# Side-chain swaps in a minibinder for a Sphingomonas Htaa domain-containing protein

The target is an Htaa domain-containing protein from an unclassified Sphingomonas.

Target sequence: MSEEEGFPGLGWPIRGSFARYVGSLPDGRAALDGAIVASRLCGLVFRLADMGGFDAASGSGVLKFGGRIGFTGHFGMLRLDIAEPWLLIESGAGMLSIAGRSGAEGQDRFDLAAFRIVWSDAAHMEGQGEALALTARGAALFGGAYAEGAELDPFILRLAQ

Starting binder sequence: PTISLEEFMRLVDQQIADLGLSEDTAEDMRAHQVAFHKEDPERALEVAEQMRRDHAARKKAQQ

Predicted complex (target, then binder):
Amino acid sequence: MSEEEGFPGLGWPIRGSFARYVGSLPDGRAALDGAIVASRLCGLVFRLADMGGFDAASGSGVLKFGGRIGFTGHFGMLRLDIAEPWLLIESGAGMLSIAGRSGAEGQDRFDLAAFRIVWSDAAHMEGQGEALALTARGAALFGGAYAEGAELDPFILRLAQ
Amino acid sequence: PTISLEEFMRLVDQQIADLGLSEDTAEDMRAHQVAFHKEDPERALEVAEQMRRDHAARKKAQQ
């Protein structure tokens, strides 16, 4: 497996300590559909699906990524789905949204975490998301284990091969 | 019947020690188990009973 497999895309472990917690459970599972566990840099990559709404000159707009990871454990009482992350970026800040389960046809998205982005190039083709902070709806997705504003792992953004 | 949060978390901490979990993994386990106990206290009792059995089995295997 190439360490860069899944790019161009969003390299985002979501929250590594959580994933390790799920892995410690006797019935813990992570199920992937379109997301790739291959990158040494971050371990989980959501492939770039669309950047037609992104203005590379300004580094602003909408970036859409595909794929899904579902975590389960504790006899079904632990369940978390992260699907089709999108980044809405404006002026070095952004909102990461995911597809909602109730809107499986792509009708319903919700904002998961706010972030800041730091670009490593002037063309805005490579960067890192940092200071990810859960929204209230994002915190609810984790069943109350983390408060609104709690930090998620940084992500790596690579838009060119 | 239910189990107090204090006793439930004692069993969680015992399981963390039994499994040798890293500190950051243990912190996430504790956070999720606190939330679970609050959300479903009857199911938490069932989980606690299983944690007790698992610990007892582990101690016998070490004798």

All structures and binding outcomes described here are computed predictions, not measurements.

## 1. Binder positions 29 and 35

With leucine in place of Met29 and valine in place of Ala35, the binder is expected to bind about as tightly as the template, the best design so far and here the starting sequence. Both positions lie in the binder's second helix. Leucine rests against the target's Tyr21 as methionine does, and valine keeps alanine's contact with the target's Ala145. These nonpolar replacements find no new partners, and neither is kept.

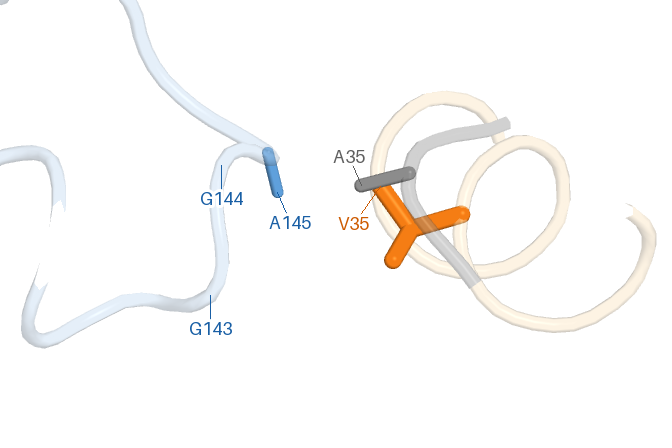
Valine in place of Ala35 near the target's Gly143, Gly144 and Ala145, with the old side chain gray, the new one orange and target residues blue. Here and below, any dashes link polar atoms that lie close in one sampled model; the text goes by what most predictions agree on, which may be fewer bonds.

## 2. Binder position 43

Once asparagine stands in place of Arg43, in the third helix, predicted affinity is essentially unchanged. Arginine lies against the target's Met77, which the shorter asparagine only grazes. That packing therefore seems dispensable, at least when the replacement is polar. The template keeps arginine.

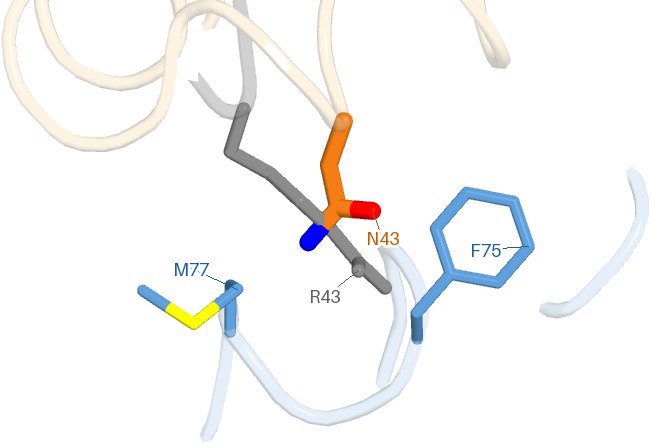
Asparagine in place of Arg43, beside the target's Phe75 and Met77.

## 3. Binder positions 24 and 43

After swaps to glutamate in place of Asp24 and phenylalanine in place of Arg43, predicted affinity is far lower. In the template, Asp24 touches the target's Ser17 and forms a salt bridge with its Arg20, while Arg43 meets its Met77. The variant cannot be placed reliably on the target, so its contacts are unknown. Glutamate preserves the charge, making phenylalanine the more drastic change, but either could be responsible. Both are discarded.

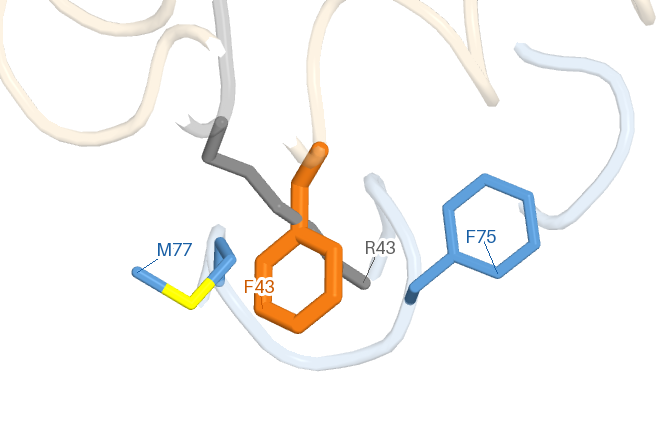
Phenylalanine in place of Arg43, with the target's Phe75 and Met77.

## 4. Binder positions 17 and 28

As a result of arginine in place of Ala17 and glutamate in place of Asp28, predicted affinity is neither clearly gained nor lost. Position 17, in the first helix, makes no lasting target contact in either form. Glutamate preserves aspartate's salt bridge to the target's Arg15 and its hydrogen bonds to Ser17 and Tyr146. It trades a hydrogen bond to the target's Phe18 backbone for packing against Phe18 and Tyr21, while the binder's Thr25 and Ala31 lose contact with Arg20 and Ala145, respectively. Gains and losses may cancel, and the template stands.

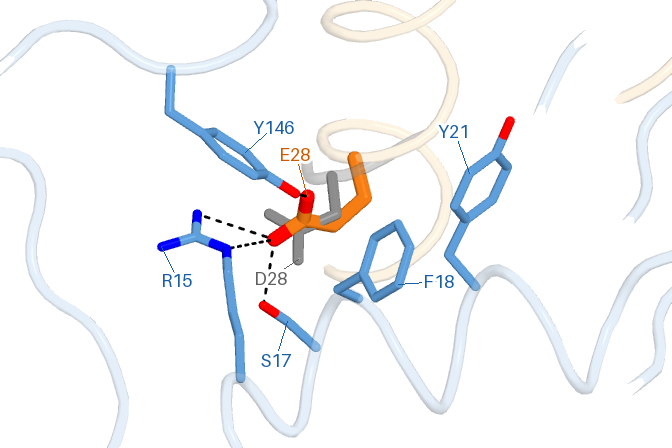
Glutamate in place of Asp28 among the target's Arg15, Ser17, Phe18, Tyr21 and Tyr146.

## 5. Binder positions 31 and 36

Consider glutamate in place of Ala31 with tyrosine in place of Phe36, a pair predicted to weaken binding greatly. The original side chains make nonpolar contacts, Ala31 with the target's Ala145 and Phe36 with its Met77. No dependable binding arrangement emerges for the variant. A new charge or hydroxyl could be costly to bury at such sites, although the two effects cannot be separated. Neither swap is retained.

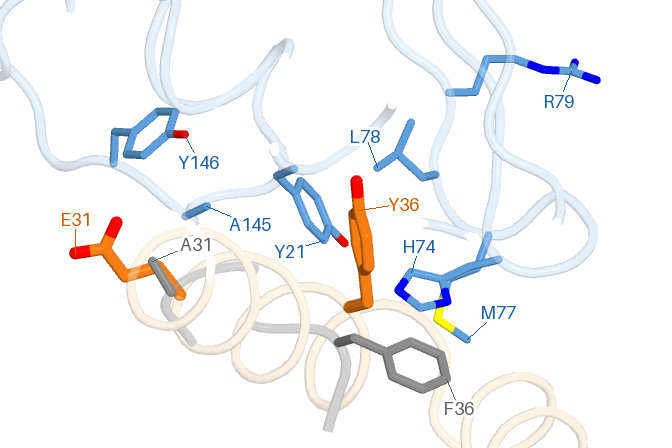
Tyrosine in place of Phe36 and glutamate in place of Ala31, with target residues including Met77 and Ala145.

## 6. Binder positions 21 and 43

With phenylalanine in place of both Leu21 and Arg43, the binder is expected to bind much less tightly. The template's Leu21 sits in a loop and just brushes the target's Ser24, while Arg43 packs against the target's Met77. The variant's position on the target is uncertain. Phenylalanine at 43 also appears in trial 3, which casts suspicion on it without clearing the loop swap. The template is unchanged.

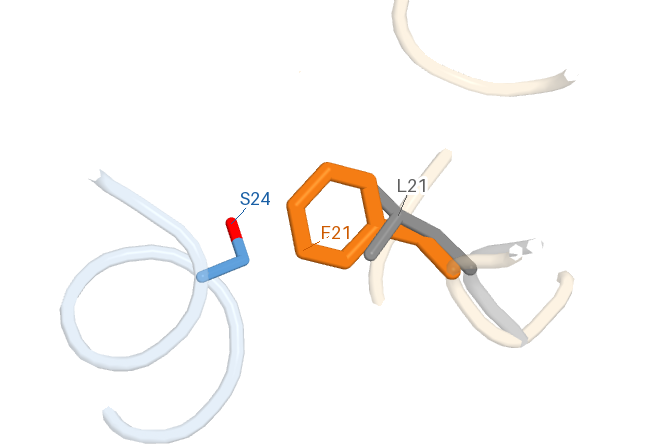
Phenylalanine in place of Leu21 near the target's Ser24, with the variant laid onto the template's pose.

## 7. Binder positions 29 and 35

Once the sequence has tyrosine in place of Met29 and arginine in place of Ala35, predicted affinity is far lower. No trustworthy complex is obtained to compare with the template's contacts at the target's Tyr21 and Ala145. Since leucine and valine are tolerated at these positions, one or both of the bulkier, more polar replacements may not fit. Both are set aside.

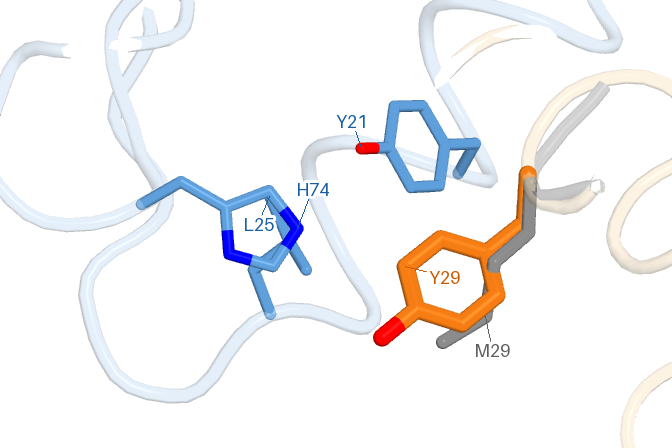
Tyrosine in place of Met29 near the target's Tyr21, Leu25 and His74, with the variant overlaid on the template's pose.

## 8. Binder positions 25 and 36

After swaps to isoleucine in place of Thr25 and tyrosine in place of Phe36, predicted affinity is lower. In the template, Thr25 lies against the target's Arg20 and Tyr21, and Phe36 against its Met77; the variant's contacts cannot be assigned with confidence. Isoleucine removes a hydroxyl and adds bulk, while tyrosine recurs from the weakened variant of trial 5. Either could matter, and neither is kept.

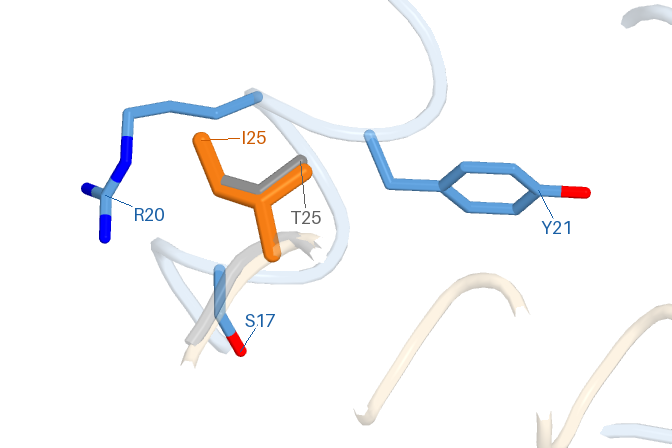
Isoleucine in place of Thr25, beside the target's Ser17, Arg20 and Tyr21.

## 9. Binder positions 28 and 43

As a result of glutamate in place of Asp28 and leucine in place of Arg43, much of the predicted affinity is lost. The modelled complex is too uncertain to show whether contacts with the target's Arg15 or Met77 survive. Because glutamate at 28 is tolerated in trial 4, leucine is the likelier cause, hinting that position 43 prefers a polar residue. The template stays.

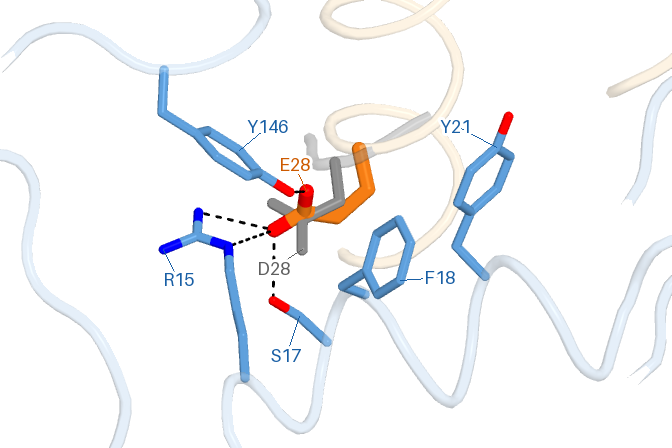
Glutamate in place of Asp28, with the target's Arg15, Ser17, Phe18, Tyr21 and Tyr146.

## 10. Binder positions 35 and 39

Consider serine in place of Ala35 with arginine in place of Glu39, which together are predicted to improve binding. Serine keeps the contact with the target's Ala145 and adds a hydrogen bond to the backbone of its Gly143. Glu39 has no steady partner, whereas arginine packs against Gly143 and also hydrogen-bonds to its backbone. Glycine leaves the main chain accessible, which plausibly suits such donors. The pair shares the credit and enters the template.

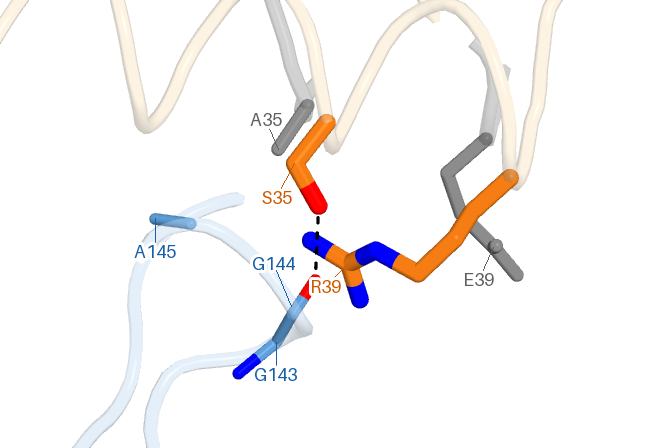
Serine in place of Ala35 and arginine in place of Glu39, along the target's Gly143, Gly144 and Ala145.

## 11. Binder position 32

With phenylalanine in place of His32, the binder is expected to bind less tightly. Histidine nestles among the target's Phe18, Tyr21, Phe142, Ala145 and Tyr146 and hydrogen-bonds to Tyr146. Phenylalanine touches the same residues but cannot make that bond, and the binder's Asp28 stops packing against Phe18. In this template, the ring apparently gains nothing to offset those losses, so histidine stays.

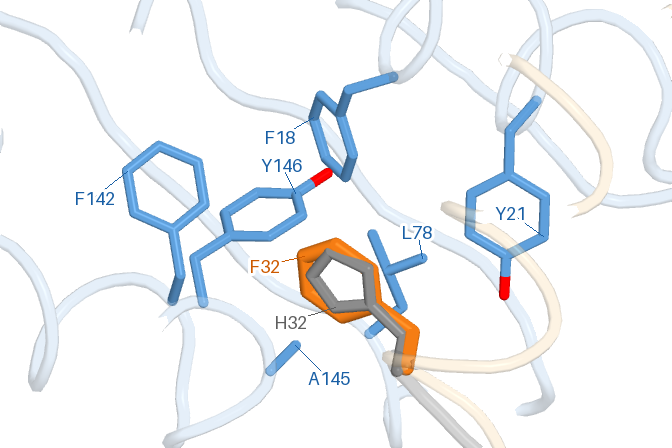
Phenylalanine in place of His32 amid the target's Phe18, Tyr21, Leu78, Phe142, Ala145 and Tyr146.

## 12. Binder position 36

Once methionine stands in place of Phe36, predicted affinity is higher. Phenylalanine packs against the target's Met77, while methionine reaches both Met77 and His74. The binder's Val47 also comes against His74, although Gln33 loses its hydrogen bond to that residue. A flexible nonpolar chain probably follows this surface better than a rigid ring. Met36 joins the template.

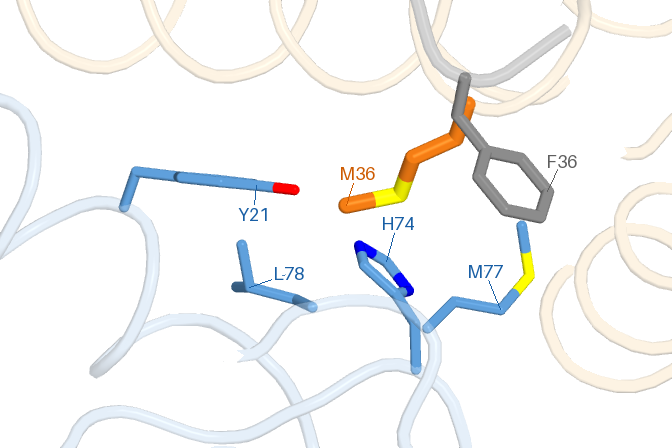
Methionine in place of Phe36, near the target's Tyr21, His74, Met77 and Leu78.

## 13. Binder position 36

After a swap to serine in place of Met36, predicted affinity is lower. Serine still touches the target's Met77, but both it and the binder's Val47 lose contact with His74. New hydrogen bonds from the binder's Gln33 to the target's Tyr21 and His74 apparently do not compensate. The position seems to need nonpolar reach, and methionine is retained.

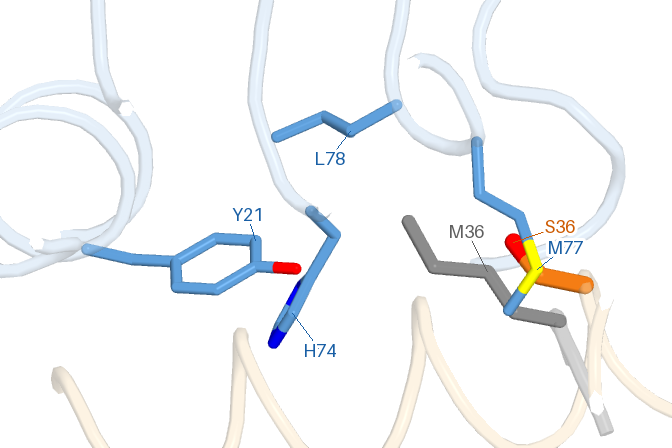
Serine in place of Met36, near the target's Tyr21, His74, Met77 and Leu78.

## 14. Binder positions 24 and 40

As a result of leucine in place of Asp24 and glutamate in place of Asp40, predicted affinity is neither appreciably gained nor lost. Leucine gives up the salt bridge to the target's Arg20 and only skims its Ser17. Either acid at loop position 40 makes marginal contact with the target's Met77. The salt bridge thus looks expendable, though new packing by the binder's Leu19 on the target's Pro26, and Ala44 on Met77, may mask its loss. Neither swap is adopted.

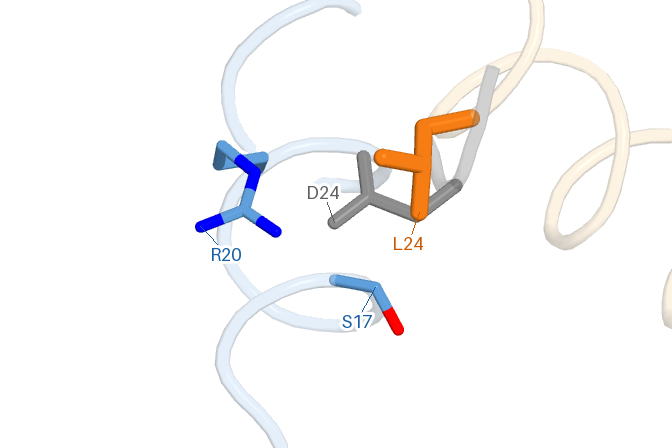
Leucine in place of Asp24, beside the target's Ser17 and Arg20.

## 15. Binder positions 29 and 43

Consider valine in place of Met29 with methionine in place of Arg43, a combination predicted to worsen binding sharply. The template's residues meet the target's Tyr21 and Met77, respectively, but the variant has no reliable placement. Valine branches close to the backbone and favors helices less than methionine or leucine, while position 43 again turns nonpolar. Both explanations remain open, and both swaps are dropped.

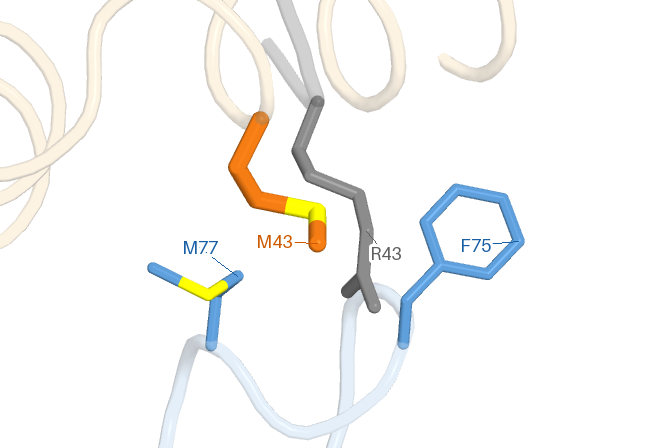
Methionine in place of Arg43, with the target's Phe75 and Met77.

## 16. Binder position 35

With alanine back in place of Ser35, the binder is expected to bind about as tightly. The hydrogen bond to the target's Gly143 backbone disappears, and alanine packs against its Gly144 and Ala145. The serine hydroxyl seems to add little here, which suggests that Arg39 supplies most of the gain in trial 10. Serine remains in the template.

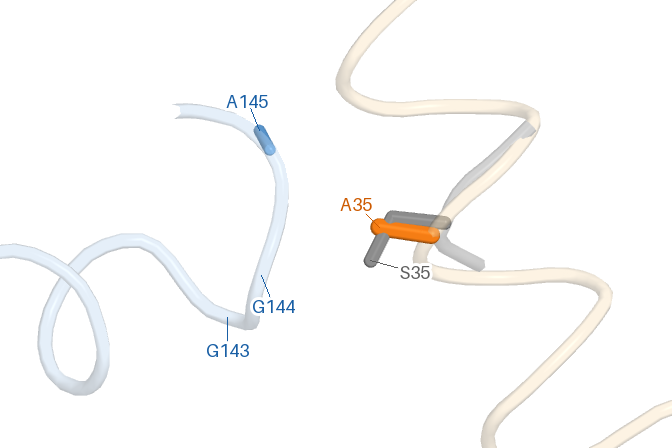
Alanine in place of Ser35, along the target's Gly143, Gly144 and Ala145.

## 17. Binder positions 24 and 29

Once the sequence carries serine in place of Asp24 and isoleucine in place of Met29, predicted affinity is far lower. The template's contacts with the target's Ser17, Arg20 and Tyr21 cannot be traced in the uncertain complex. Losing the acid at 24 is tolerated in trial 14, so suspicion leans toward isoleucine, which branches like valine, although serine is not cleared. The template is kept.

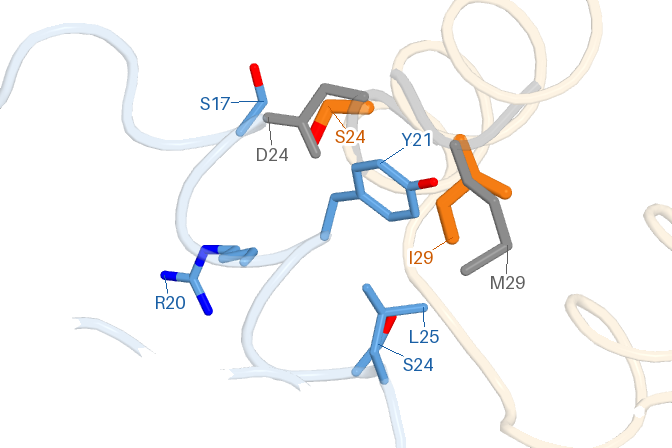
Isoleucine in place of Met29 and serine in place of Asp24, with target residues including Ser17, Arg20 and Tyr21.

## 18. Binder positions 25 and 32

After swaps to serine in place of Thr25 and phenylalanine in place of His32, predicted affinity is far higher. Serine keeps the contact with the target's Tyr21 but exchanges threonine's hydrogen bond and packing with Arg20 for a hydrogen bond to the Ser17 backbone. Phenylalanine again forfeits the bond to the target's Tyr146, yet now adds Leu78 to its packing partners. The binder's Arg39 shifts its backbone hydrogen bond from the target's Gly143 to Met77, and Ser35 also lets go of Gly143. In the third helix, Val47 gains the target's Met77 and Met51 its His74.

The smaller serine may let the helix settle so that the ring fits better. However, Met36 is also new since trial 11, and serine is never tried alone, so the gain belongs to the combination in this setting. Both swaps enter the template.

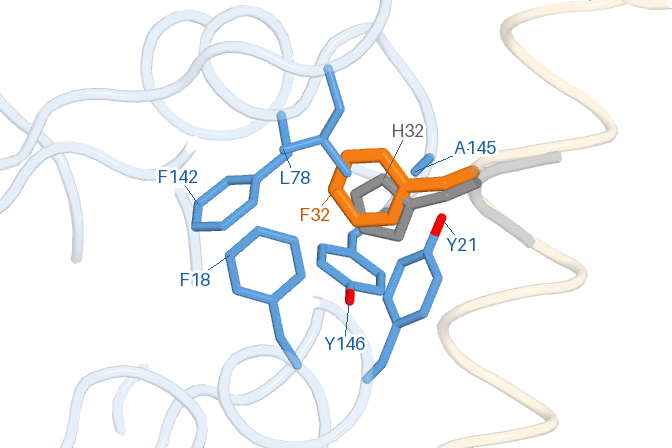
Phenylalanine in place of His32 within the target's Phe18, Tyr21, Leu78, Phe142, Ala145 and Tyr146.

## 19. Binder positions 28 and 55

As a result of alanine in place of Asp28 and asparagine in place of His55, much of the predicted affinity is lost. Alanine merely touches the target's Tyr21, abandoning the salt bridge to Arg15 and the hydrogen bonds to Ser17, Tyr146 and the Phe18 backbone. The binder's Ser25 also loses its bond to Ser17. Position 55, in the third helix, has no steady target contact before or after, so removal of the carboxylate is the probable cause. Neither swap is kept.

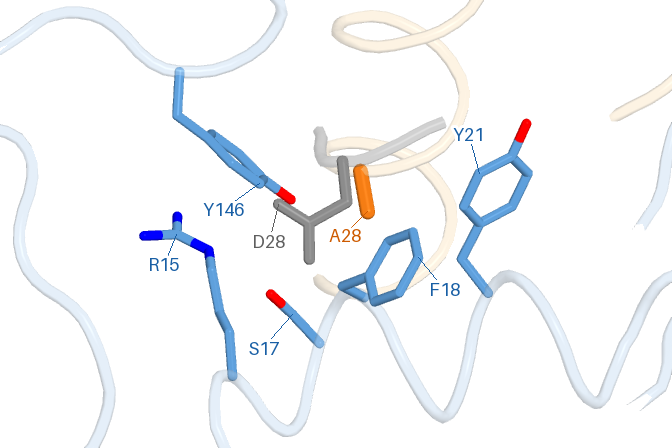
Alanine in place of Asp28, facing the target's Arg15, Ser17, Phe18, Tyr21 and Tyr146.

## The resulting design and the target's preferences

The best design is that of trial 18, which carries Ser25, Phe32, Ser35, Met36 and Arg39. It has a confidently modelled interface and is predicted to bind far more tightly than the starting sequence.

Final binder sequence: PTISLEEFMRLVDQQIADLGLSEDSAEDMRAFQVSMHKRDPERALEVAEQMRRDHAARKKAQQ

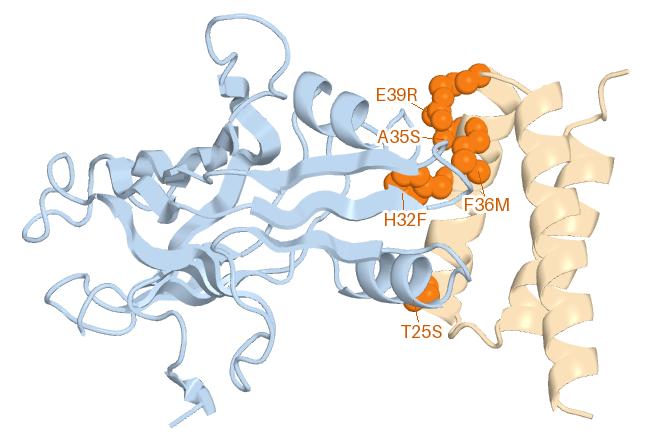
The final complex, with the target pale blue, the binder pale orange and side chains that differ from the start as orange spheres.

The predictions favor an interface carried mainly by the binder's second helix. Position 28 calls for an acid to engage the target's Arg15, Ser17 and Tyr146. Position 32 suits a ring within the target's aromatic cluster, with phenylalanine favored when Ser25 and Met36 accompany it. Flexible, nonpolar methionine at 36 spans the target's His74 and Met77, and arginine at 39 reaches the target's backbone. Methionine or leucine serves at 29, alanine at 31, and a small residue at 35. The third helix adds packing around the target's His74, Phe75 and Met77, and its Arg43 hydrogen-bonds to the Phe75 backbone.

The predictions disfavor serine at 36 and phenylalanine at 32 without its supporting changes. On the less certain evidence of paired swaps, they also argue against removing the acid at 28, nonpolar residues at 43, tyrosine at 36, and valine, isoleucine or tyrosine at 29.